# Side-chain replacements in a minibinder directed at FliW

The starting design is a 63-residue, three-helix minibinder modelled against the flagellar assembly factor FliW from Desulfosporosinus. Every structure and every effect on binding described here is a computational prediction, not a measurement.

Target sequence: MSIESRIFHFPQGLPGFETHHDFRFIPEEEAPLAHLISVQEDKVGFILMRPEVYFPEYLKDMDVDEESIKVLNVNENIPVDVWVILTLNRQEMAKTTANLRAPILFNTAAGIGVQVIFNDDQYLSRQLVFAENAQPQKEGAVG

Starting design: MLKKLKISPEEFEKALEKIYEKFDGFKPPETNKKNELWNEILEKSPGKTYKEYKEEFKKALKQ

Predicted starting complex, target first:
């Protein structure tokens, strides 16, 4: 199944890229991953994952502020698609982290995206995606 | 959409390498640094509003 890329409008941009309002969402066919690339500058981009892959309880108690709900232009009958930004370690992909504090929410019907702050302090902005006790490091992992 | 969530850690890691290779050169060091700084600000200062975090981030970027 081929999923076409799609442009989402970010009225607020993203932190550090507030003037970038249009991003191309490019889902990966065989994995719960996507690339989000600025239409204005293709060197500005993010790798996203569906958080429920490794954090199945994450989506059950999302507390989204009312201003973000208004920007997202949703109501209780419009489902919100949730993705989180990954920070990759190019030399050791097992150290990849996910920002569970600040998910990106998509209104797929209207083509709008927004990043929000999740108000639960148990979620980390640098959450290791893989099991910490099984880090695939060869040496110097004592620590 | 959720039908693709069935993936082992090894398959997921391989998928990450694949997507990264497709877009090698799309992530300049500036973008990575901004993302890391944002994550750090969120981690250090719990309990702030989004606007407060953005103001902190703006100040940090001007350095």
């Amino acid at each position: 199944m081929s999923i076409e890329s799609r442009i989402f409008h970010f009225p607020q941009g993203l932190p550090g890229f507030e003037t970038h309002h249009d991003f191309r969402f490019i889902p990966e066919e065989e994995a719960p991953l996507a690339h989000l690339i600025s239409v204005q500058e293709d060197k500005v981009g993010f790798i996203l994952m569906r958080p429920e892959v490794y954090f199945p309880e994450y989506l059950k108690d999302m507390d989204v502020d009312e201003e973000s709900i208004k920007v997202l232009n949703v109501n209780e009958n419009i489902p919100v698609d949730v993705w989180v930004i990954l920070t990759l370690n190019r030399q050791e992909m097992a150290k990849t982290t996910a920002n569970l504090r600040a998910p990106i929410l998509f209104n797929t019907a209207a083509g709008i995206g927004v990043q929000v702050i999740f108000n639960d302090d148990q979620y980390l902005s640098r959450q290791l995606v893989f099991a910490e006790n099984a880090q695939p490091q060869k040496e110097g992992a004592v620590g | 959409m959720l039908k693709k969530l069935k993936i082992s850690p090894e398959e997921f890691e391989k998928a990450l390498e694949k997507i990264y290779e497709k877009f090698d050169g799309f992530k300049p060091p500036e973008t990575n640094k901004k993302n890391e700084l944002w994550n750090e600000i969120l981690e250090k200062s719990p309990g702030k509003t989004y606007k407060e975090y953005k103001e902190e981030f703006k100040k940090a970027l001007k350095q």

The binder's first helix lays Phe12, Leu16 and Tyr20 across a largely hydrophobic surface that includes FliW Leu33, Leu88, Met93 and Phe130. In the following loop, Phe23 and Phe26 rest by target His35. The second helix hydrogen bonds through Asn39 to target Thr87 and Asn99, while its Trp38 joins Tyr50, Tyr53 and Phe57 of the third helix around target Pro15 and Ile117. Each mutant is made from, and compared with, the best design so far, called the working design.

## K4Y, F26M and L42E

According to the prediction, K4Y, F26M and L42E make the binder far worse at holding the target. No reliable pose emerges, and the mutant is discarded. Binder Lys4 only grazes FliW, whereas Phe26 lies against target His35 and Asp42, and Leu42 against target Ile117 and Ser125. A charge beside Ile117 may be costly, but the replacements cannot be judged separately.

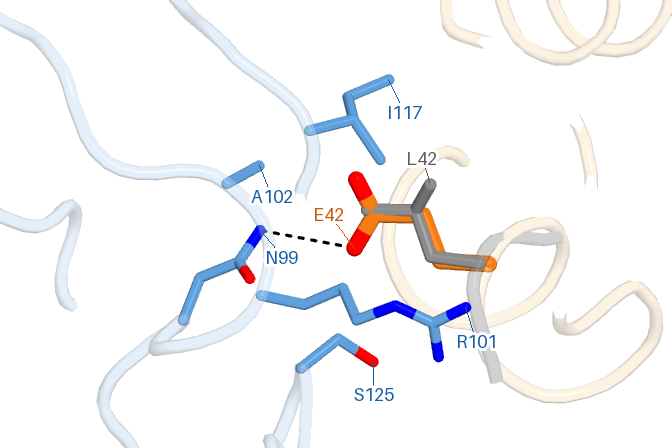
L42E, with the old side chain gray, the new one orange, and target residues including Arg101, Ile117 and Ser125 blue. Dashes in these pictures mark polar contacts in a single prediction; some don't hold up in repeat predictions, and the text doesn't count them.

## M1D and E40D

The M1D, E40D mutant is predicted to be about as good a binder as the working design. Position 1 has no lasting contact either way. Asp40 forms a salt bridge with target Arg126, which Glu40 only brushes, but competition from water may leave this pairing with little value. Neither replacement is kept.

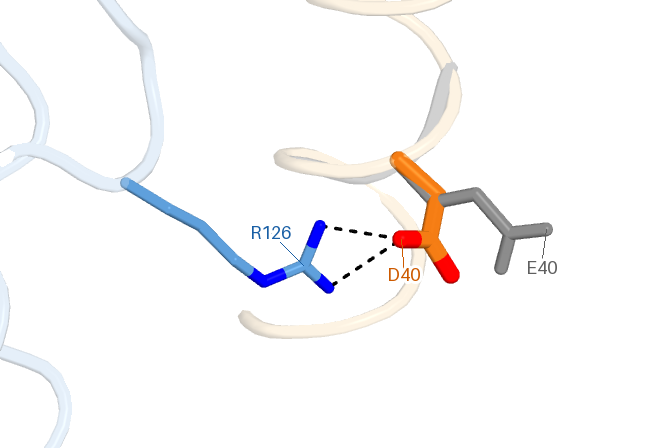
E40D beside target Arg126.

## T31V

Under T31V, modelled binding is better, and this mutant becomes the working design. In the second helix, Val31 retains threonine's contact with target Phe17 and adds target Val44. Exchanging a hydroxyl for a methyl preserves the branched shape and probably suits these nonpolar neighbours better.

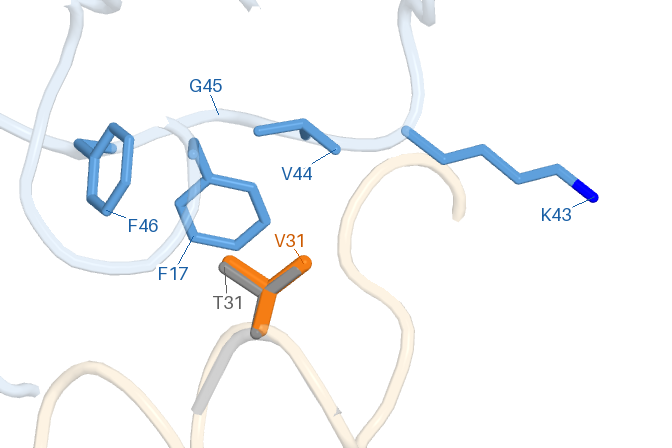
T31V among target Phe17, Val44 and Phe46.

## W38F

For the W38F mutant, the computed strength of binding shrinks, so Trp38 stays. Phenylalanine still meets target Pro15 and Ile117 and also reaches Ala102 and Gln115, while contacts shift along the binder's first helix. These changes do not readily explain the loss, although the larger indole may fill the site better.

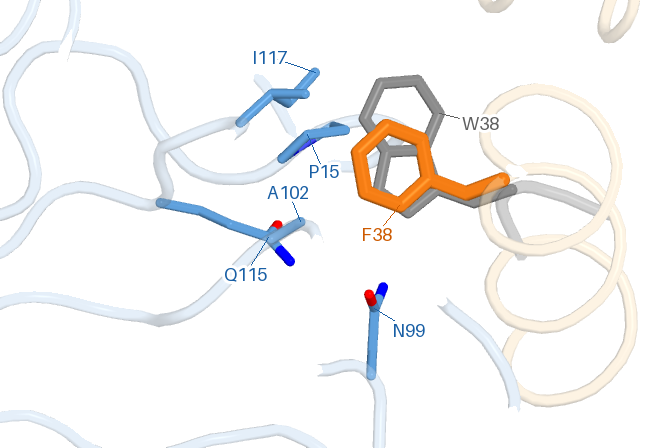
W38F with target Pro15, Ala102, Gln115 and Ile117.

## F23K, N39D and P46K

With F23K, N39D and P46K, predicted affinity is far lower. The mutant cannot be placed with confidence and is dropped. Lysine replaces a ring lying on target Ile26, His35 and Ile37, and aspartate removes the amide donor facing target Thr87 and Asn99. Either could be damaging, and a contribution from the peripheral binder loop at Pro46 cannot be excluded.

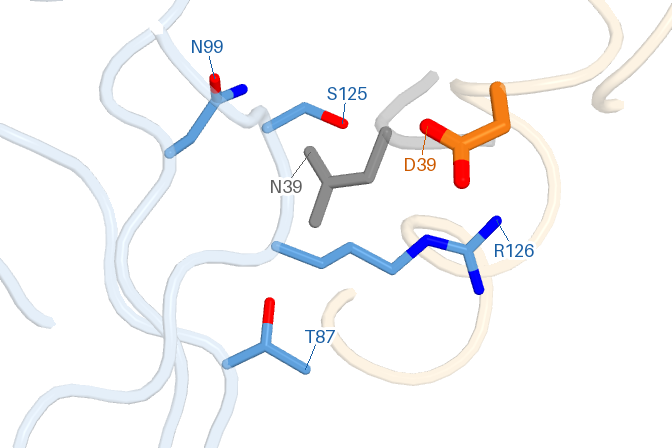
N39D laid onto the working design's pose, near target Thr87, Asn99, Ser125 and Arg126.

## P9V, V31W and W38N

In the model, P9V, V31W and W38N appear to compromise binding severely, leaving no trustworthy pose, and none is retained. Binder Pro9 ordinarily touches target Phe130. Tryptophan may be too bulky where Val31 meets target Phe17 and Val44, while Asn38 offers little surface to target Pro15 and Ile117. Their individual shares are unresolved.

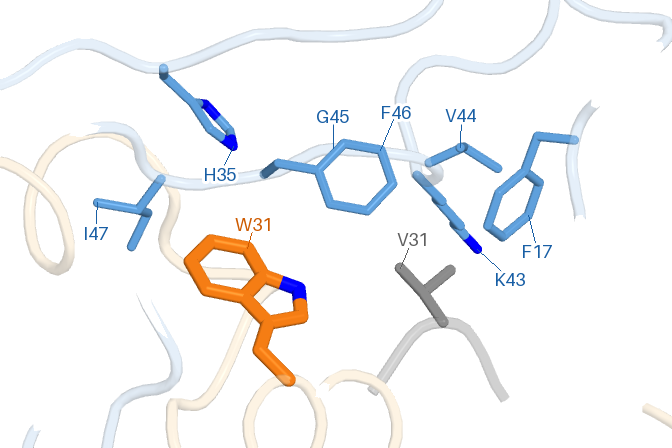
V31W superimposed on the working design's pose, near target Phe17, Val44 and Phe46.

## I19V

I19V is predicted to leave the binder about as able to hold the target as before. The shorter side chain in the first helix keeps target His35 and Ile47, gives up Leu33 and Ala34, and meets Glu28. The site seems to tolerate a smaller hydrophobic residue, but Ile19 remains.

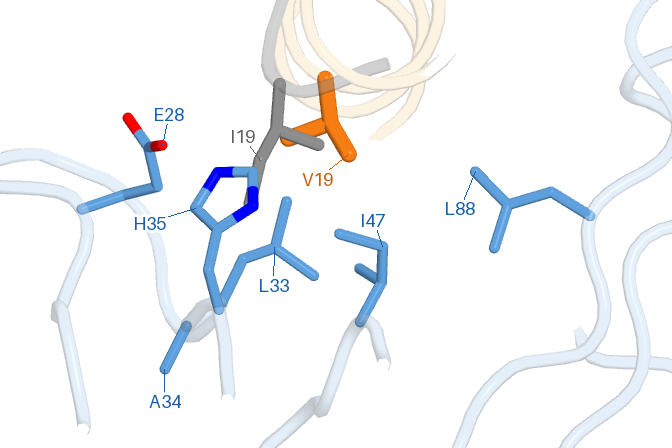
I19V with target Glu28, Leu33, His35 and Ile47.

## L16T

The L16T mutant is a worse binder in the prediction and is set aside. Leu16 reaches target Leu33, Thr96 and Phe130, whereas threonine contacts target Leu88, and nearby binder Phe12 loses some of its packing. A short, polar, β-branched residue probably suits neither this surface nor the helix.

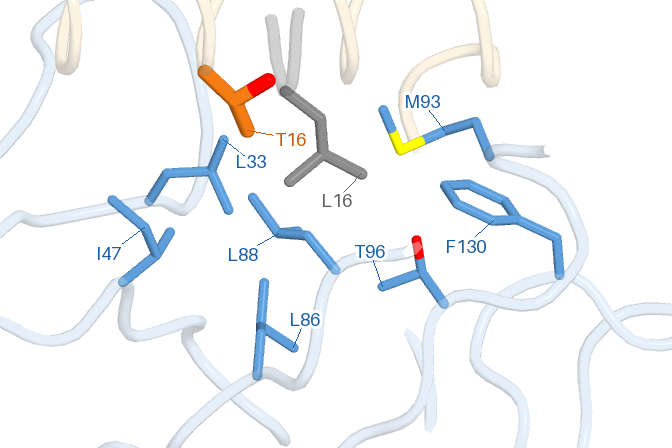
L16T amid target Leu33, Leu88, Thr96 and Phe130.

## K34M

Under K34M, computed binding is worse, and Lys34 is kept. Methionine preserves the second helix's contact with target Phe17 but cannot donate lysine's hydrogen bond to the backbone of target Gly16. The amino group therefore seems to contribute something that packing alone does not supply.

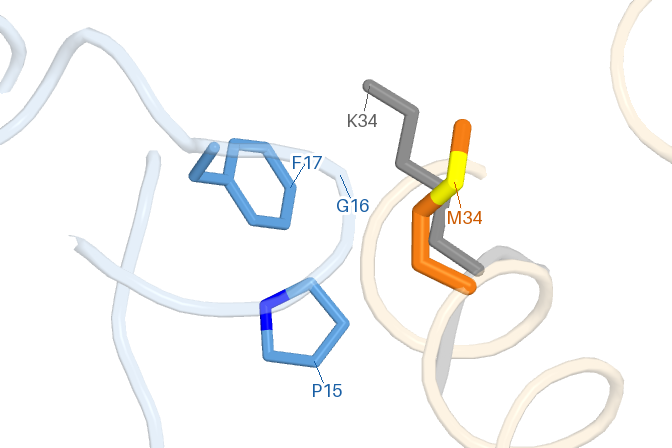
K34M beside target Pro15, Gly16 and Phe17.

## Y20S

For the Y20S mutant, the predicted strength of binding grows, and the replacement is carried forward. Tyr20 leans from the first helix onto target Leu88 and Arg90, while serine scarcely reaches FliW. Elsewhere, binder Lys22 gains a salt bridge with target Glu28. The local contacts do not explain the improvement; removing the ring may let the helix settle differently.

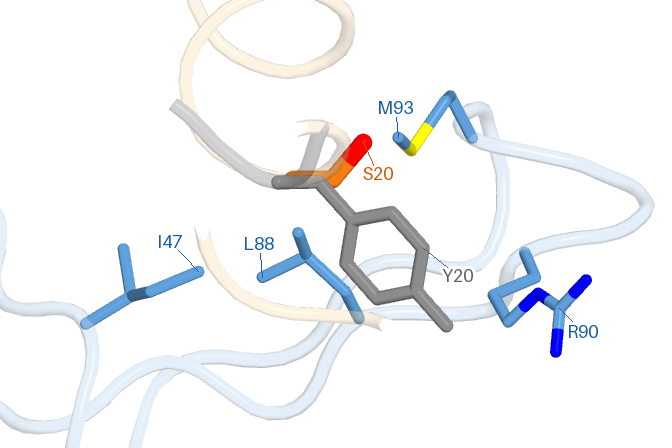
Y20S near target Ile47, Leu88, Arg90 and Met93.

## K22I and K62S

With K22I and K62S, the expected affinity is lower, so both lysines stay. Ile22 loses the salt bridge with target Glu28 and finds no stable partner. Position 62, in the third helix, has no persistent contact before or after, making the lost charge pair the likelier cause, though it is not isolated.

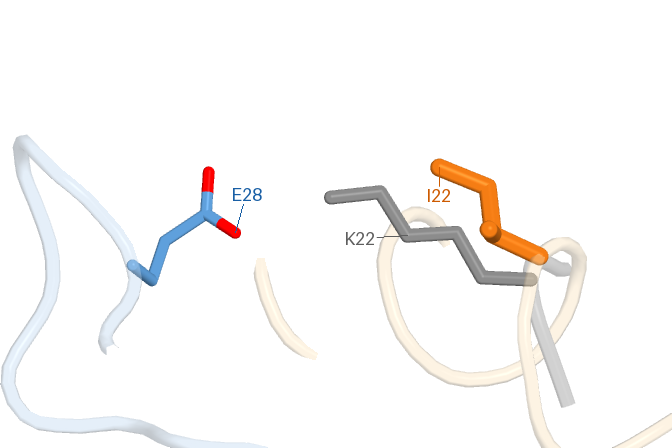
K22I opposite target Glu28.

## F57A

By computation, F57A appears to compromise binding greatly and is rejected. Phe57 in the third helix covers target Pro15 and Gly16, and without its ring no dependable pose is found. Proline and exposed glycine backbone make a good seat for an aromatic face, which a methyl group presumably cannot replace.

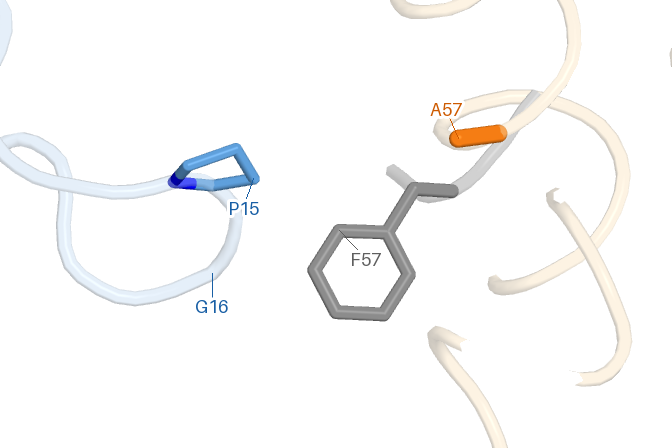
F57A beside target Pro15 and Gly16.

## L16M

According to the prediction, L16M makes the binder worse at holding the target, and Leu16 again stays. Methionine trades target Leu33, Thr96 and Phe130 for Ile47, Leu88 and Met93. As with threonine, binder Phe12 loses target Pro32 and Tyr54, suggesting that leucine's shape matters beyond its hydrophobicity.

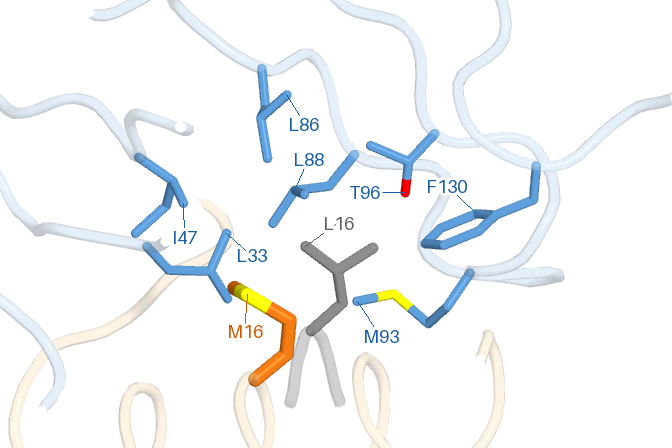
L16M among target Leu33, Ile47, Leu88, Met93 and Phe130.

## F12M, I19M and P28N

The F12M, I19M, P28N mutant is predicted to be a better binder and becomes the working design. Met12 keeps most of phenylalanine's partners, including target Leu33 and Phe130, and Met19 adds target His35. In the loop, Asn28 hydrogen bonds to the backbone of target Lys43, a residue proline merely rests against. Flexible packing and the new bond may both help.

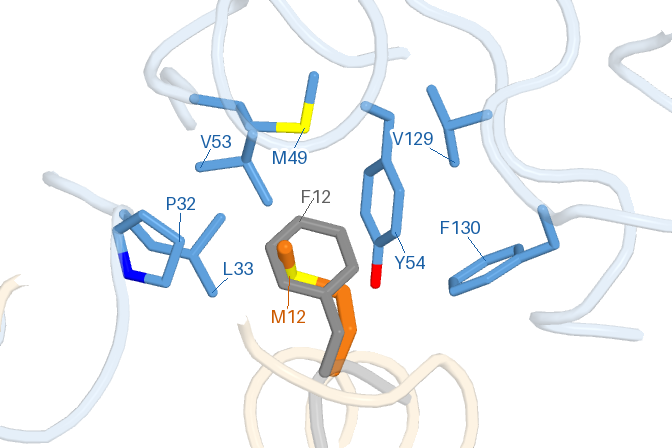
F12M with target Pro32, Leu33, Met49, Tyr54 and Phe130.

## S8T and A15V

Under S8T and A15V, modelled binding is better, and both are adopted. Loop position 8 remains marginal to the interface, whereas Val15 settles against target Glu28, Ala31 and Leu33, a patch alanine hardly reaches. Filling this space plausibly helps, although the replacements are tested together and neighbouring contacts also rearrange.

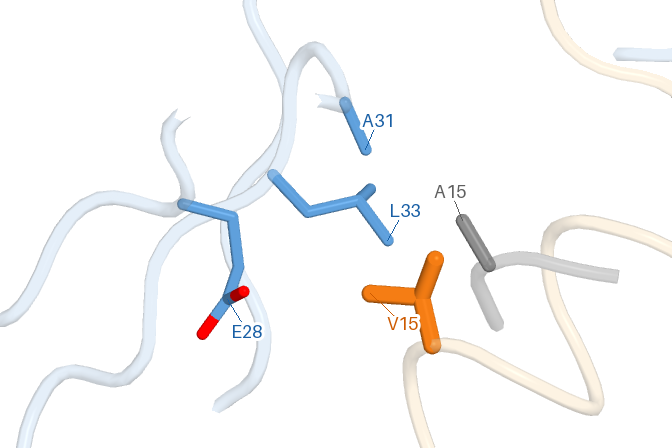
A15V facing target Glu28, Ala31 and Leu33.

## N28D and N39H

With N28D and N39H, computed affinity is far lower, and both asparagines are retained. Asp28 loses the hydrogen bond to the backbone of target Lys43, and binder Asp24 loses its salt bridge to that residue. His39 still bonds to target Thr87 and Ser125 but no longer to Asn99. Either site may depend on the neutral amide's particular hydrogen bonding.

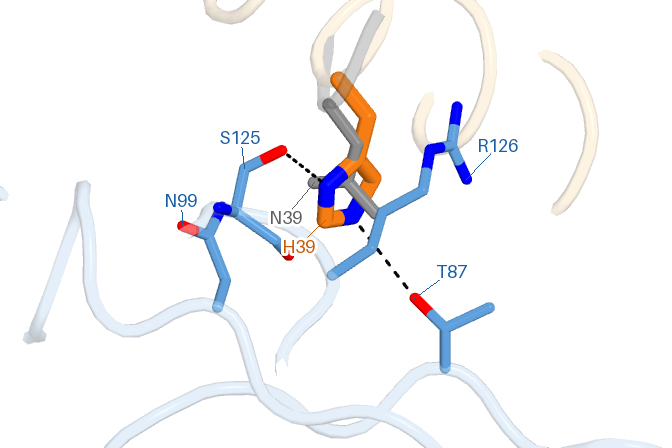
N39H with target Thr87, Asn99, Ser125 and Arg126.

## N35I

In the model, N35I appears roughly neutral, leaving the working design unchanged. This second-helix position exchanges a hydrogen bond with target Thr87 for nonpolar contact with target Phe46 and Ile85. The gain and loss seem to offset each other.

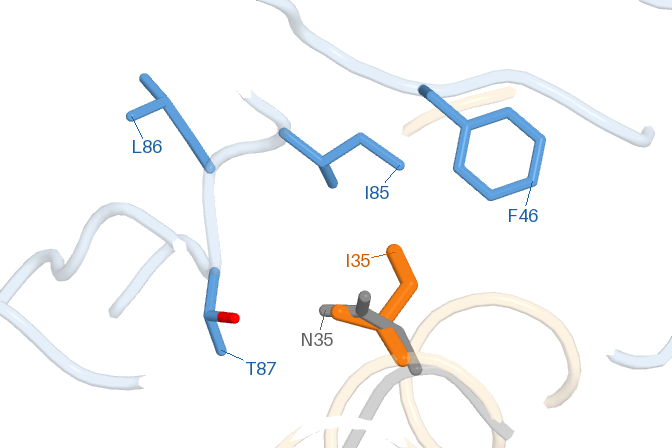
N35I near target Phe46, Ile85 and Thr87.

## L2N, N35I and L42Q

According to the prediction, L2N, N35I and L42Q make the binder better at holding the target, and all are kept. Asn2 gives up leucine's contact with target Glu29, and Ile35 again meets target Phe46 and Ile85. Gln42 hydrogen bonds to target Asn99, replacing leucine's contacts with target Arg101, Ile117 and Ser125. Since N35I alone is neutral, the gain probably involves another replacement, plausibly L42Q.

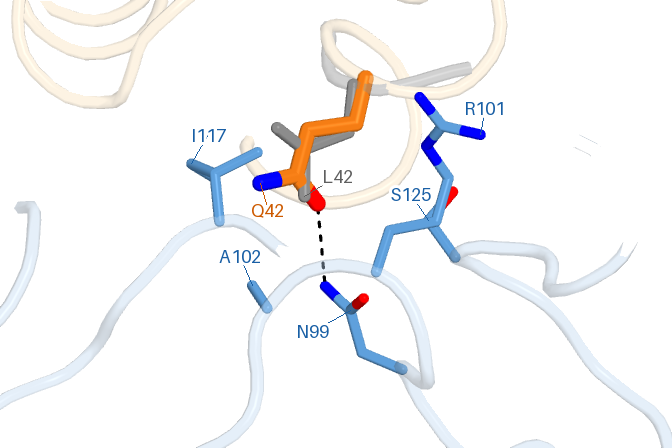
L42Q with target Asn99, Arg101, Ile117 and Ser125.

## The final design and what FliW favours

This last mutant is the best overall, with far better predicted binding than the start and a confidently modelled interface. It carries L2N, S8T, F12M, A15V, I19M, Y20S, P28N, T31V, N35I and L42Q.

Final design: MNKKLKITPEEMEKVLEKMSEKFDGFKNPEVNKKIELWNEIQEKSPGKTYKEYKEEFKKALKQ

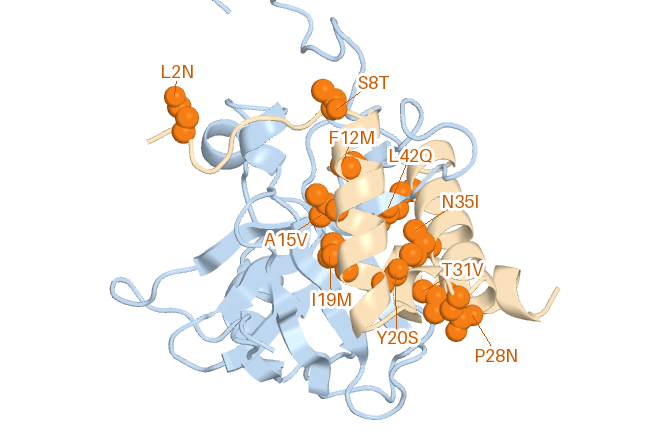
The final complex, with FliW pale blue, the binder pale orange and side chains that differ from the start as orange spheres.

The predictions favour a first helix with medium-sized hydrophobic side chains, Met12, Val15, Leu16 and Met19, over the surface around target Leu33, Ile47 and Met93, together with a small residue at position 20. They also favour a compact, nonpolar Val31 by target Phe17 and Val44, and the large aromatics Trp38 and Phe57 at target Pro15. Binder position 35 accepts either asparagine or isoleucine.

Among polar residues, the predictions most clearly favour Lys34 for the backbone of target Gly16. Combined replacements suggest keeping lysine near target Glu28, Asn28 by target Lys43, and the neutral amides Asn39 and Gln42 by target Asn99. They argue against shrinking binder positions 38 or 57, placing threonine or methionine at 16, and removing the amino group at 34. With less certainty, they also disfavour bulk at 31, histidine at 39, lysine at 23, and acidic residues at 28, 39 or 42.